# Mutating a minibinder against a Cerasicoccus gamma-glutamylcyclotransferase

The surface covered by the binder ran from a proline- and leucine-rich tail, across a cluster of aromatic side chains, to a hydrophobic patch formed by helices, with charged residues along its edges. It belonged to a gamma-glutamylcyclotransferase from Cerasicoccus, and the sequence used may represent one domain of that protein.

Target sequence: MLLHAMSSKSQPRVFVYGTLKPGGYYWHRFCEGRVSNILKAKVKGSLFALPLGYPALVTGDGWVQGYLLTLYDEAVLAGFDMLEDYDPDRCSSENEYERVEVSVYFEDGQAAGSAWAYVMELDRVNQQQGVIIANGDWDVDDPDTLPSLC

The 66-residue minibinder laid its first helix along this surface, with further contacts from its second helix and N-terminal loop.

Starting binder sequence: MNKPDMTPEQRREYLIRRLIYSIVILRKFLQFQRKSGEAMDSEDLNFVEDRLDEIEELLEELAEEQ

Predicted structure:
């Protein structure tokens, strides 16, 4: 007996690798109490440190470490969009990040399905003179994940 | 903590990068608040004050390196 007026209610999944991950600056305001599941995970791609200190994911070869979040609802995802200044209705050149679907993997490499991620085009990373983070794991407290000013 | 010791110049550069990053974090939060159109509550004000406290601490550390 399954009687639901909202049977299509979705819990979106987002892969986070920067300020929105557990322990990140925005975790408590945007994620804590708003997610139903948190798993360590990885995606295919490269991670760059941008001159202002925050990271950018570029899809491709390689591995980027982070977390797979299951959000309670679409309102939480809309909050992420506002924080990342992503608007699907404007020209992509006006968005710093684009929200795209990516394949997610567990730490052991098994497929974990699809999730949203905020990515940056490689050309945009290069225009900002982004620096590769070789181990694919961003940590604001690690000097090796912040770019050199000189 | 597994971070290697930094030279004085490397530490100064690291502190400046952390300052820039802390300011960017605060700026993006305020931009979010403007877009949301909602009034800031005490949790939001605590976030702002925590970032300012962090900036002040980093500035104090940087001044000690002079």
């Amino acid at each position: 007996m399954l009687l639901h007026a909202m049977s299509s209610k979705s819990q979106p999944r987002v892969f986070v690798y920067g300020t929105l991950k557990p322990g990140g600056y925005y975790w408590h305001r945007f994620c804590e109490g708003r997610v139903s599941n948190i798993l360590k995970a990885k995606v295919k791609g490269s991670l760059f440190a941008l001159p202002l200190g925050y990271p950018a994911l570029v899809t491709g070869d390689g591995w980027v470490q982070g977390y797979l979040l299951t959000l309670y609802d679409e309102a939480v995802l809309a909050g992420f969009d506002m924080l990342e200044d992503y608007d699907p209705d404007r020209c992509s050149s006006e968005n710093e990040y684009e929200r795209v679907e990516v394949s997610v993997y567990f730490e052991d490499g098994q497929a974990a399905g699809s999730a949203w991620a905020y990515v940056m085009e490689l050309d945009r990373v290069n225009q900002q003179q982004g620096v590769i983070i070789a181990n694919g794991d961003w940590d604001v407290d690690d000097p090796d994940t912040l770019p050199s000013l000189c | 903590m597994n971070k290697p010791d930094m030279t004085p110049e490397q530490r100064r550069e690291y502190l400046i990068r952390r300052l820039i990053y802390s300011i960017v974090i605060l700026r993006k939060f305020l931009q979010f608040q403007r877009k949301s159109g909602e009034a800031m509550d005490s949790e939001d004000l605590n976030f702002v004050e925590d970032r300012l406290d962090e900036i002040e601490e980093l500035l104090e550390e940087l001044a000690e390196e002079q």

All structures and outcomes here were computed, so stronger and weaker describe predictions and never a measured affinity. Each design was made by mutating the incumbent, the best binder up to that point.

## 1. Y14R

Y14R left predicted binding about the same. Binder Tyr14, in the first helix, had hydrogen-bonded to the backbone of target Asp141 and rested against Pro143 and Leu146. Arginine kept only the Pro143 contact, which suggested that the others were dispensable. The starting design remained the incumbent.

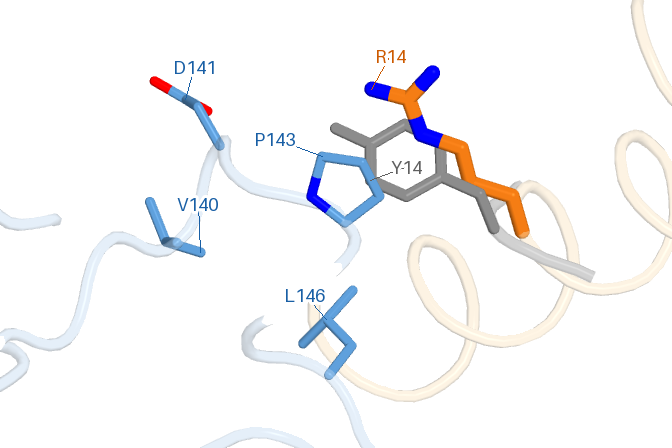
Y14R is shown with the old side chain in gray, the new one in orange, and target Val140, Asp141, Pro143 and Leu146 in blue. In every panel, a dashed line is a polar contact in that particular model; a bond that most other predictions lack is treated as absent in the text.

## 2. Y21F

With Y21F, predicted binding was stronger. Binder Tyr21 sat midway along the first helix, among target Thr19, Tyr25, Gly53, Tyr54, Trp138 and Val140, and phenylalanine touched the same residues. The tyrosine hydroxyl had made no hydrogen bond to the target, so removing it plausibly spared the cost of burying an unpaired polar group. This design became the incumbent.

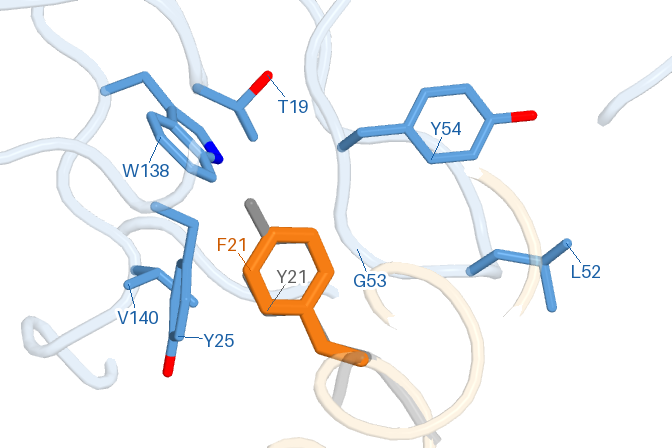
Y21F is shown among target Thr19, Tyr25, Leu52, Gly53, Tyr54, Trp138 and Val140.

## 3. F32Y

The predicted effect of F32Y was neutral. Late in the first helix, binder Phe32 lay against target Phe30, Met82 and Leu83. Tyrosine preserved that packing and also reached Gly79. The patch apparently accommodated a hydroxyl without rewarding it, and the incumbent kept Phe32.

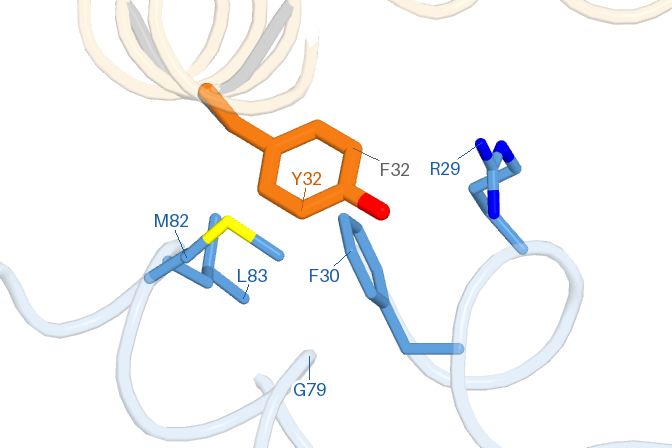
F32Y appears beside target Arg29, Phe30, Gly79, Met82 and Leu83.

## 4. S22N + E38K + E54D

Together, S22N + E38K + E54D made little difference to predicted binding. Binder Asn22 gained packing and a hydrogen bond with target Tyr25, while shortening binder Glu54 in the second helix gave up a hydrogen bond to that same tyrosine. Reversing the charge at binder loop position 38 removed a salt bridge to target Arg29. Gains and losses may have cancelled, or each may have been small. None of these mutations was kept.

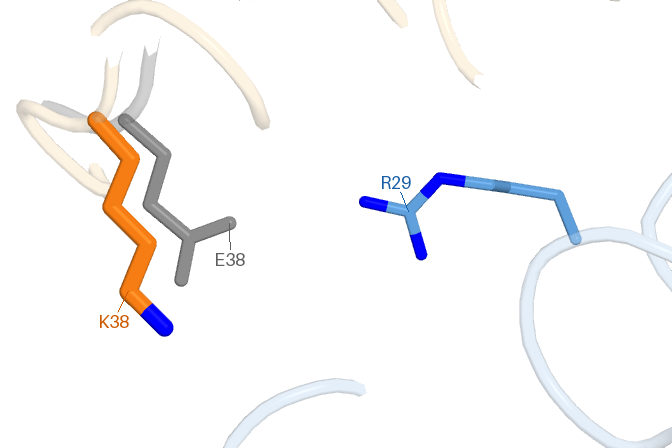
E38K is drawn with target Arg29.

## 5. Y14F

Predicted binding was essentially unchanged by Y14F. Without the hydroxyl, binder residue 14 lost its hydrogen bond to the backbone of target Asp141, although the ring lay against Asp141, Pro143 and Leu146. As in design 1, that bond seemed to contribute little. The incumbent was retained.

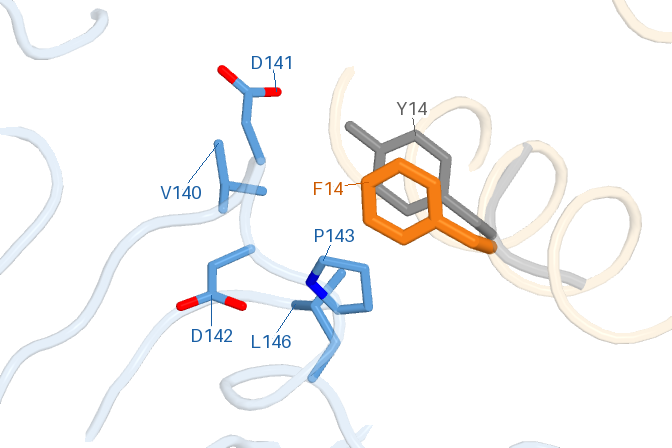
Y14F is shown near target Val140, Asp141, Asp142, Pro143 and Leu146.

## 6. R17A

R17A had no appreciable predicted effect. From the first helix, binder Arg17 had hydrogen-bonded to the backbone of target Pro143, Leu146 and Pro147, whereas alanine only grazed Pro147 and Leu149. The contacts did not explain why so much could be lost, though exposed hydrogen bonds often yield little because water competes for them. Arg17 stayed.

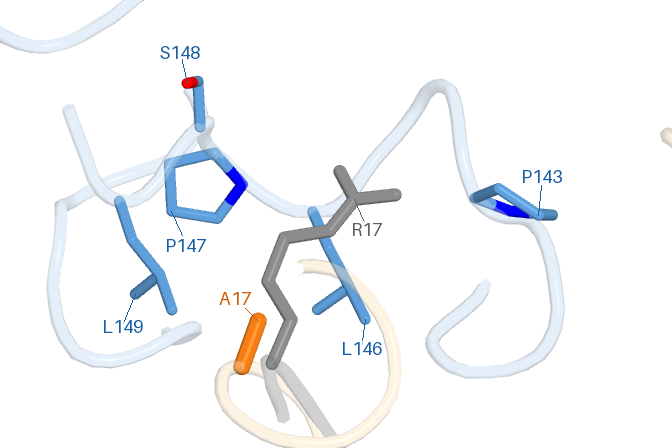
R17A appears alongside target Pro143, Leu146, Pro147, Ser148 and Leu149.

## 7. K3N + R18M + K35P

The design carrying K3N + R18M + K35P was expected to be a much weaker binder. In the binder's N-terminal loop, Asn3 lost the salt bridges to target Asp142 and Asp144. Binder Met18 touched target Val140 but could not replace arginine's salt bridge to Asp141 or its hydrogen bond to Tyr25. Binder Pro35 still touched target Met82, but lost the hydrogen bond to its backbone and the salt bridge to Asp85.

Each mutation removed a positive charge facing acidic target residues, and proline may also have distorted the first helix. Their separate effects could not be distinguished, and all were discarded.

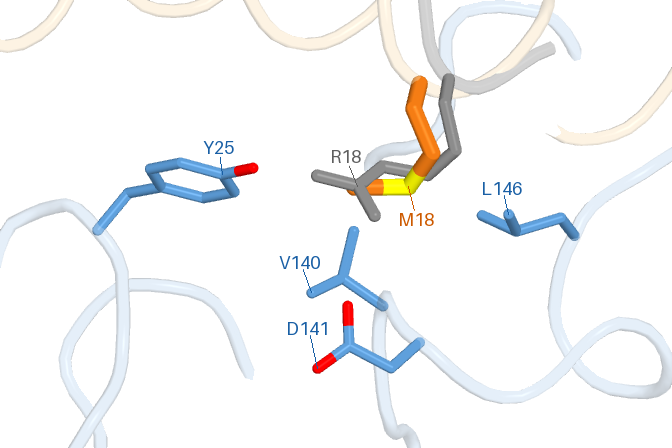
R18M is drawn with target Tyr25, Val140, Asp141 and Leu146.

## 8. E13D

After E13D, predicted binding stayed level. Early in the first helix, binder Glu13 had hydrogen-bonded to target Ser148 and the backbone of Leu149. The shorter aspartate lost the Ser148 bond but kept both the bond and the packing at Leu149, so either acid seemed adequate. The incumbent did not change.

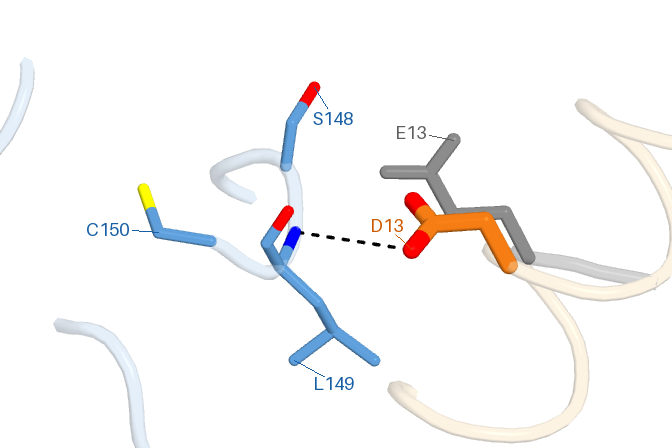
E13D is shown beside target Ser148, Leu149 and Cys150.

## 9. R18I

The R18I design was expected to bind about as well as the incumbent. Isoleucine kept the contact with target Leu146 but gave up the polar links to Tyr25 and Asp141. This suggested that losing binder Arg18 was not sufficient to explain design 7, although the replacement there had been different. The mutation was not carried forward.

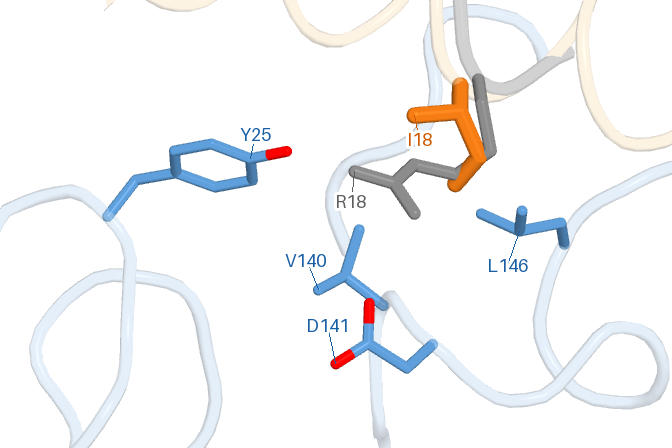
R18I appears with target Tyr25, Val140, Asp141 and Leu146.

## 10. V24A

The predicted effect of V24A was positive. Binder Val24, in the first helix, had pressed against target Leu52 and Tyr54. Alanine maintained both contacts, and its backbone gained a hydrogen bond to Tyr54. Nearby, binder Phe21 now reached target Leu52, and binder Lys28 met target Tyr26 and Leu83. The smaller side chain probably let the helix settle closer to the surface. The new incumbent carried Y21F + V24A.

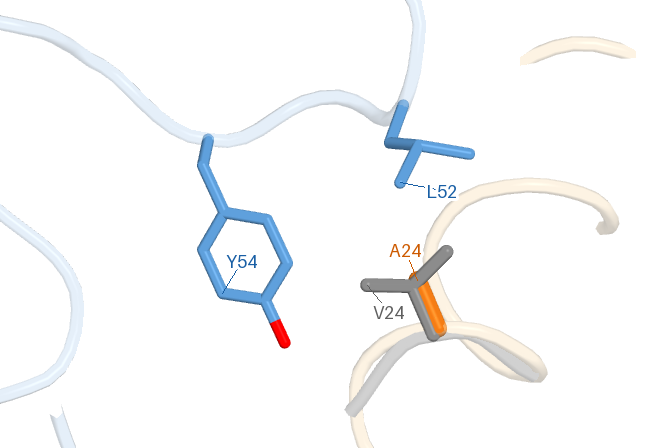
V24A is shown with target Leu52 and Tyr54.

## 11. R18K

R18K produced no clear shift in predicted binding. Lysine conserved the charge, the salt bridge to target Asp141 and the contact with Leu146, while losing the Tyr25 hydrogen bond and the Val140 contact. Binder position 18 again appeared tolerant, and arginine remained in place.

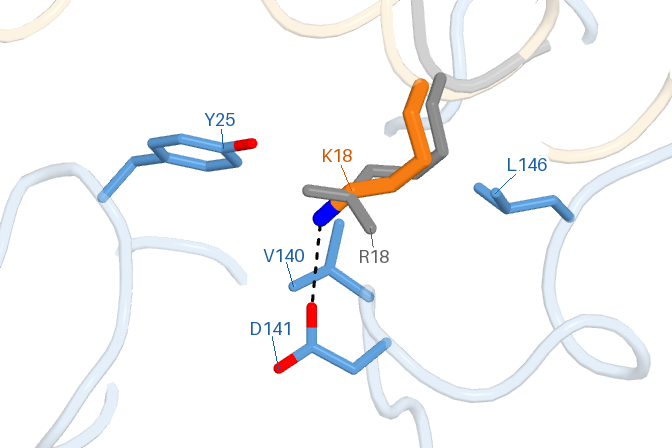
R18K is drawn near target Tyr25, Val140, Asp141 and Leu146.

## 12. Y14F + A24I + S36K

Predicted binding was weaker with Y14F + A24I + S36K. Binder Ile24 still touched target Tyr54 but lost the backbone hydrogen bond to it, and binder residues 20, 21 and 24 all lost contact with target Leu52. Binder Phe14 behaved as before, and position 36 only brushed target Met82 as either serine or lysine.

A bulky residue at binder position 24 holding the helix away was the likeliest explanation, consistent with design 10, but A24I was not tested alone. The incumbent stood.

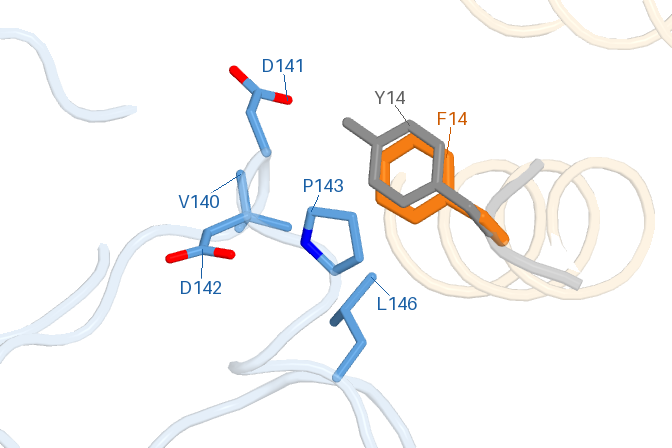
The Y14F mutation of this combination appears with target Val140, Asp141, Asp142, Pro143 and Leu146.

## 13. Y14F

On its own in the Ala24 incumbent, Y14F had a neutral predicted effect. The ring again lay against target Asp141, Pro143 and Leu146 without the backbone hydrogen bond. This pointed to the other mutations as the source of the decline in design 12. The incumbent was unchanged.

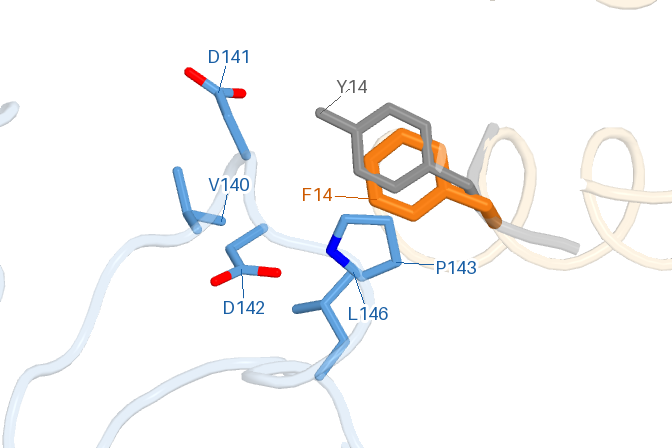
Y14F is drawn beside target Val140, Asp141, Asp142, Pro143 and Leu146.

## 14. R51Q

R51Q left predicted binding roughly where it was. In the binder's second helix, glutamine leaned on target Tyr25 as arginine had, so this contact did not appear to need a positive charge. The mutation was not adopted.

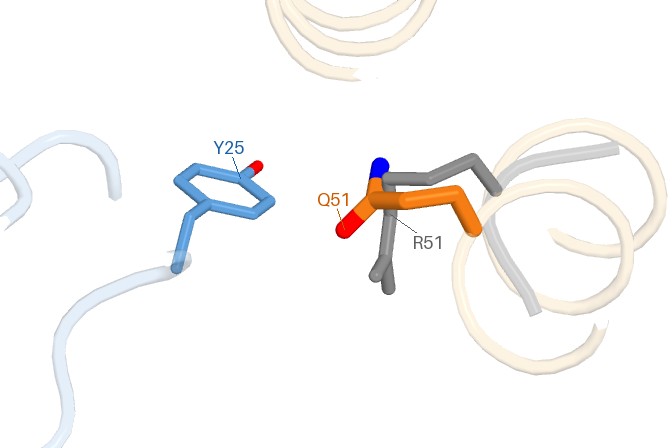
R51Q is shown next to target Tyr25.

## 15. Y14F + S22L + D41N

Y14F + S22L + D41N gave a design expected to be a stronger binder. Binder Ser22 had scarcely reached target Tyr25, whereas leucine packed against it. Binder Phe14 made its familiar contacts, and loop position 41 had no steady target contact before or after.

Because Y14F alone had been neutral, added hydrophobic cover for target Tyr25 was a plausible cause, although no design isolated S22L or D41N. All three mutations passed into the incumbent.

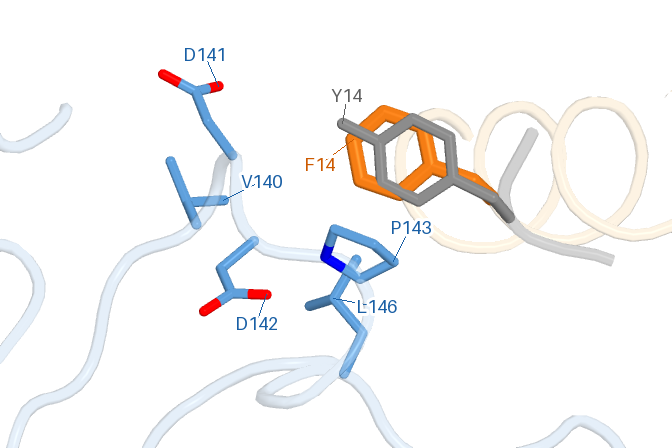
Y14F from this combination is shown with target Val140, Asp141, Asp142, Pro143 and Leu146.

## 16. I25F + E43F + D44Q

For I25F + E43F + D44Q, the predicted effect was strongly negative. The binder could not be placed reliably on the target, so its new contacts were unknown. In the incumbent, binder Ile25 had nestled among target Tyr25, Tyr26 and Tyr54, while binder Glu43 and Asp44, in the second helix, formed salt bridges with target Arg34 and Arg29, respectively. Crowding by the larger ring, loss of the charge pairs, or both could have been responsible. The mutations were rejected.

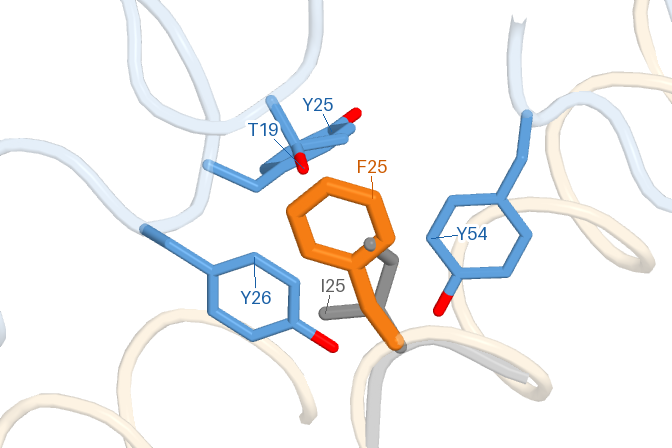
I25F, with the variant laid onto the incumbent's pose, is shown among target Thr19, Tyr25, Tyr26 and Tyr54.

## The final design

Design 15 was the best overall. It carried Y14F + Y21F + S22L + V24A + D41N and was expected to be a much stronger binder than the starting design, with a confidently predicted interface.

Final binder sequence: MNKPDMTPEQRREFLIRRLIFLIAILRKFLQFQRKSGEAMNSEDLNFVEDRLDEIEELLEELAEEQ

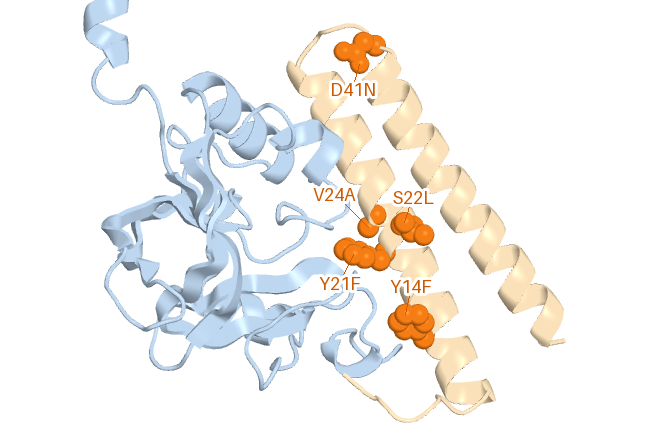
The whole final complex is shown with the target in pale blue, the binder in pale orange, and side chains that differ from the start as orange spheres.

## What this target wants from a binder

The predictions favored a close, nonpolar fit between the middle of the first helix and the target's aromatic cluster. The clearest preferences were phenylalanine over tyrosine at binder position 21 and a small alanine at 24, facing target Leu52 and Tyr54. Leucine at binder position 22 was supported only in combination. Binder Ile25 and an aromatic ring at 32 completed the modelled hydrophobic face.

Around that core, the best model paired binder Lys3, Arg18, Lys28 and Lys35 with target acids, and binder Glu43 and Asp44 with target arginines. Binder positions 13, 14, 17, 18 and 51 tolerated the single substitutions tried, even when hydrogen bonds disappeared. On the evidence of combined mutations, the predictions favored avoiding extra bulk at binder positions 24 and 25, proline within the first helix, and the removal of several complementary charges at once.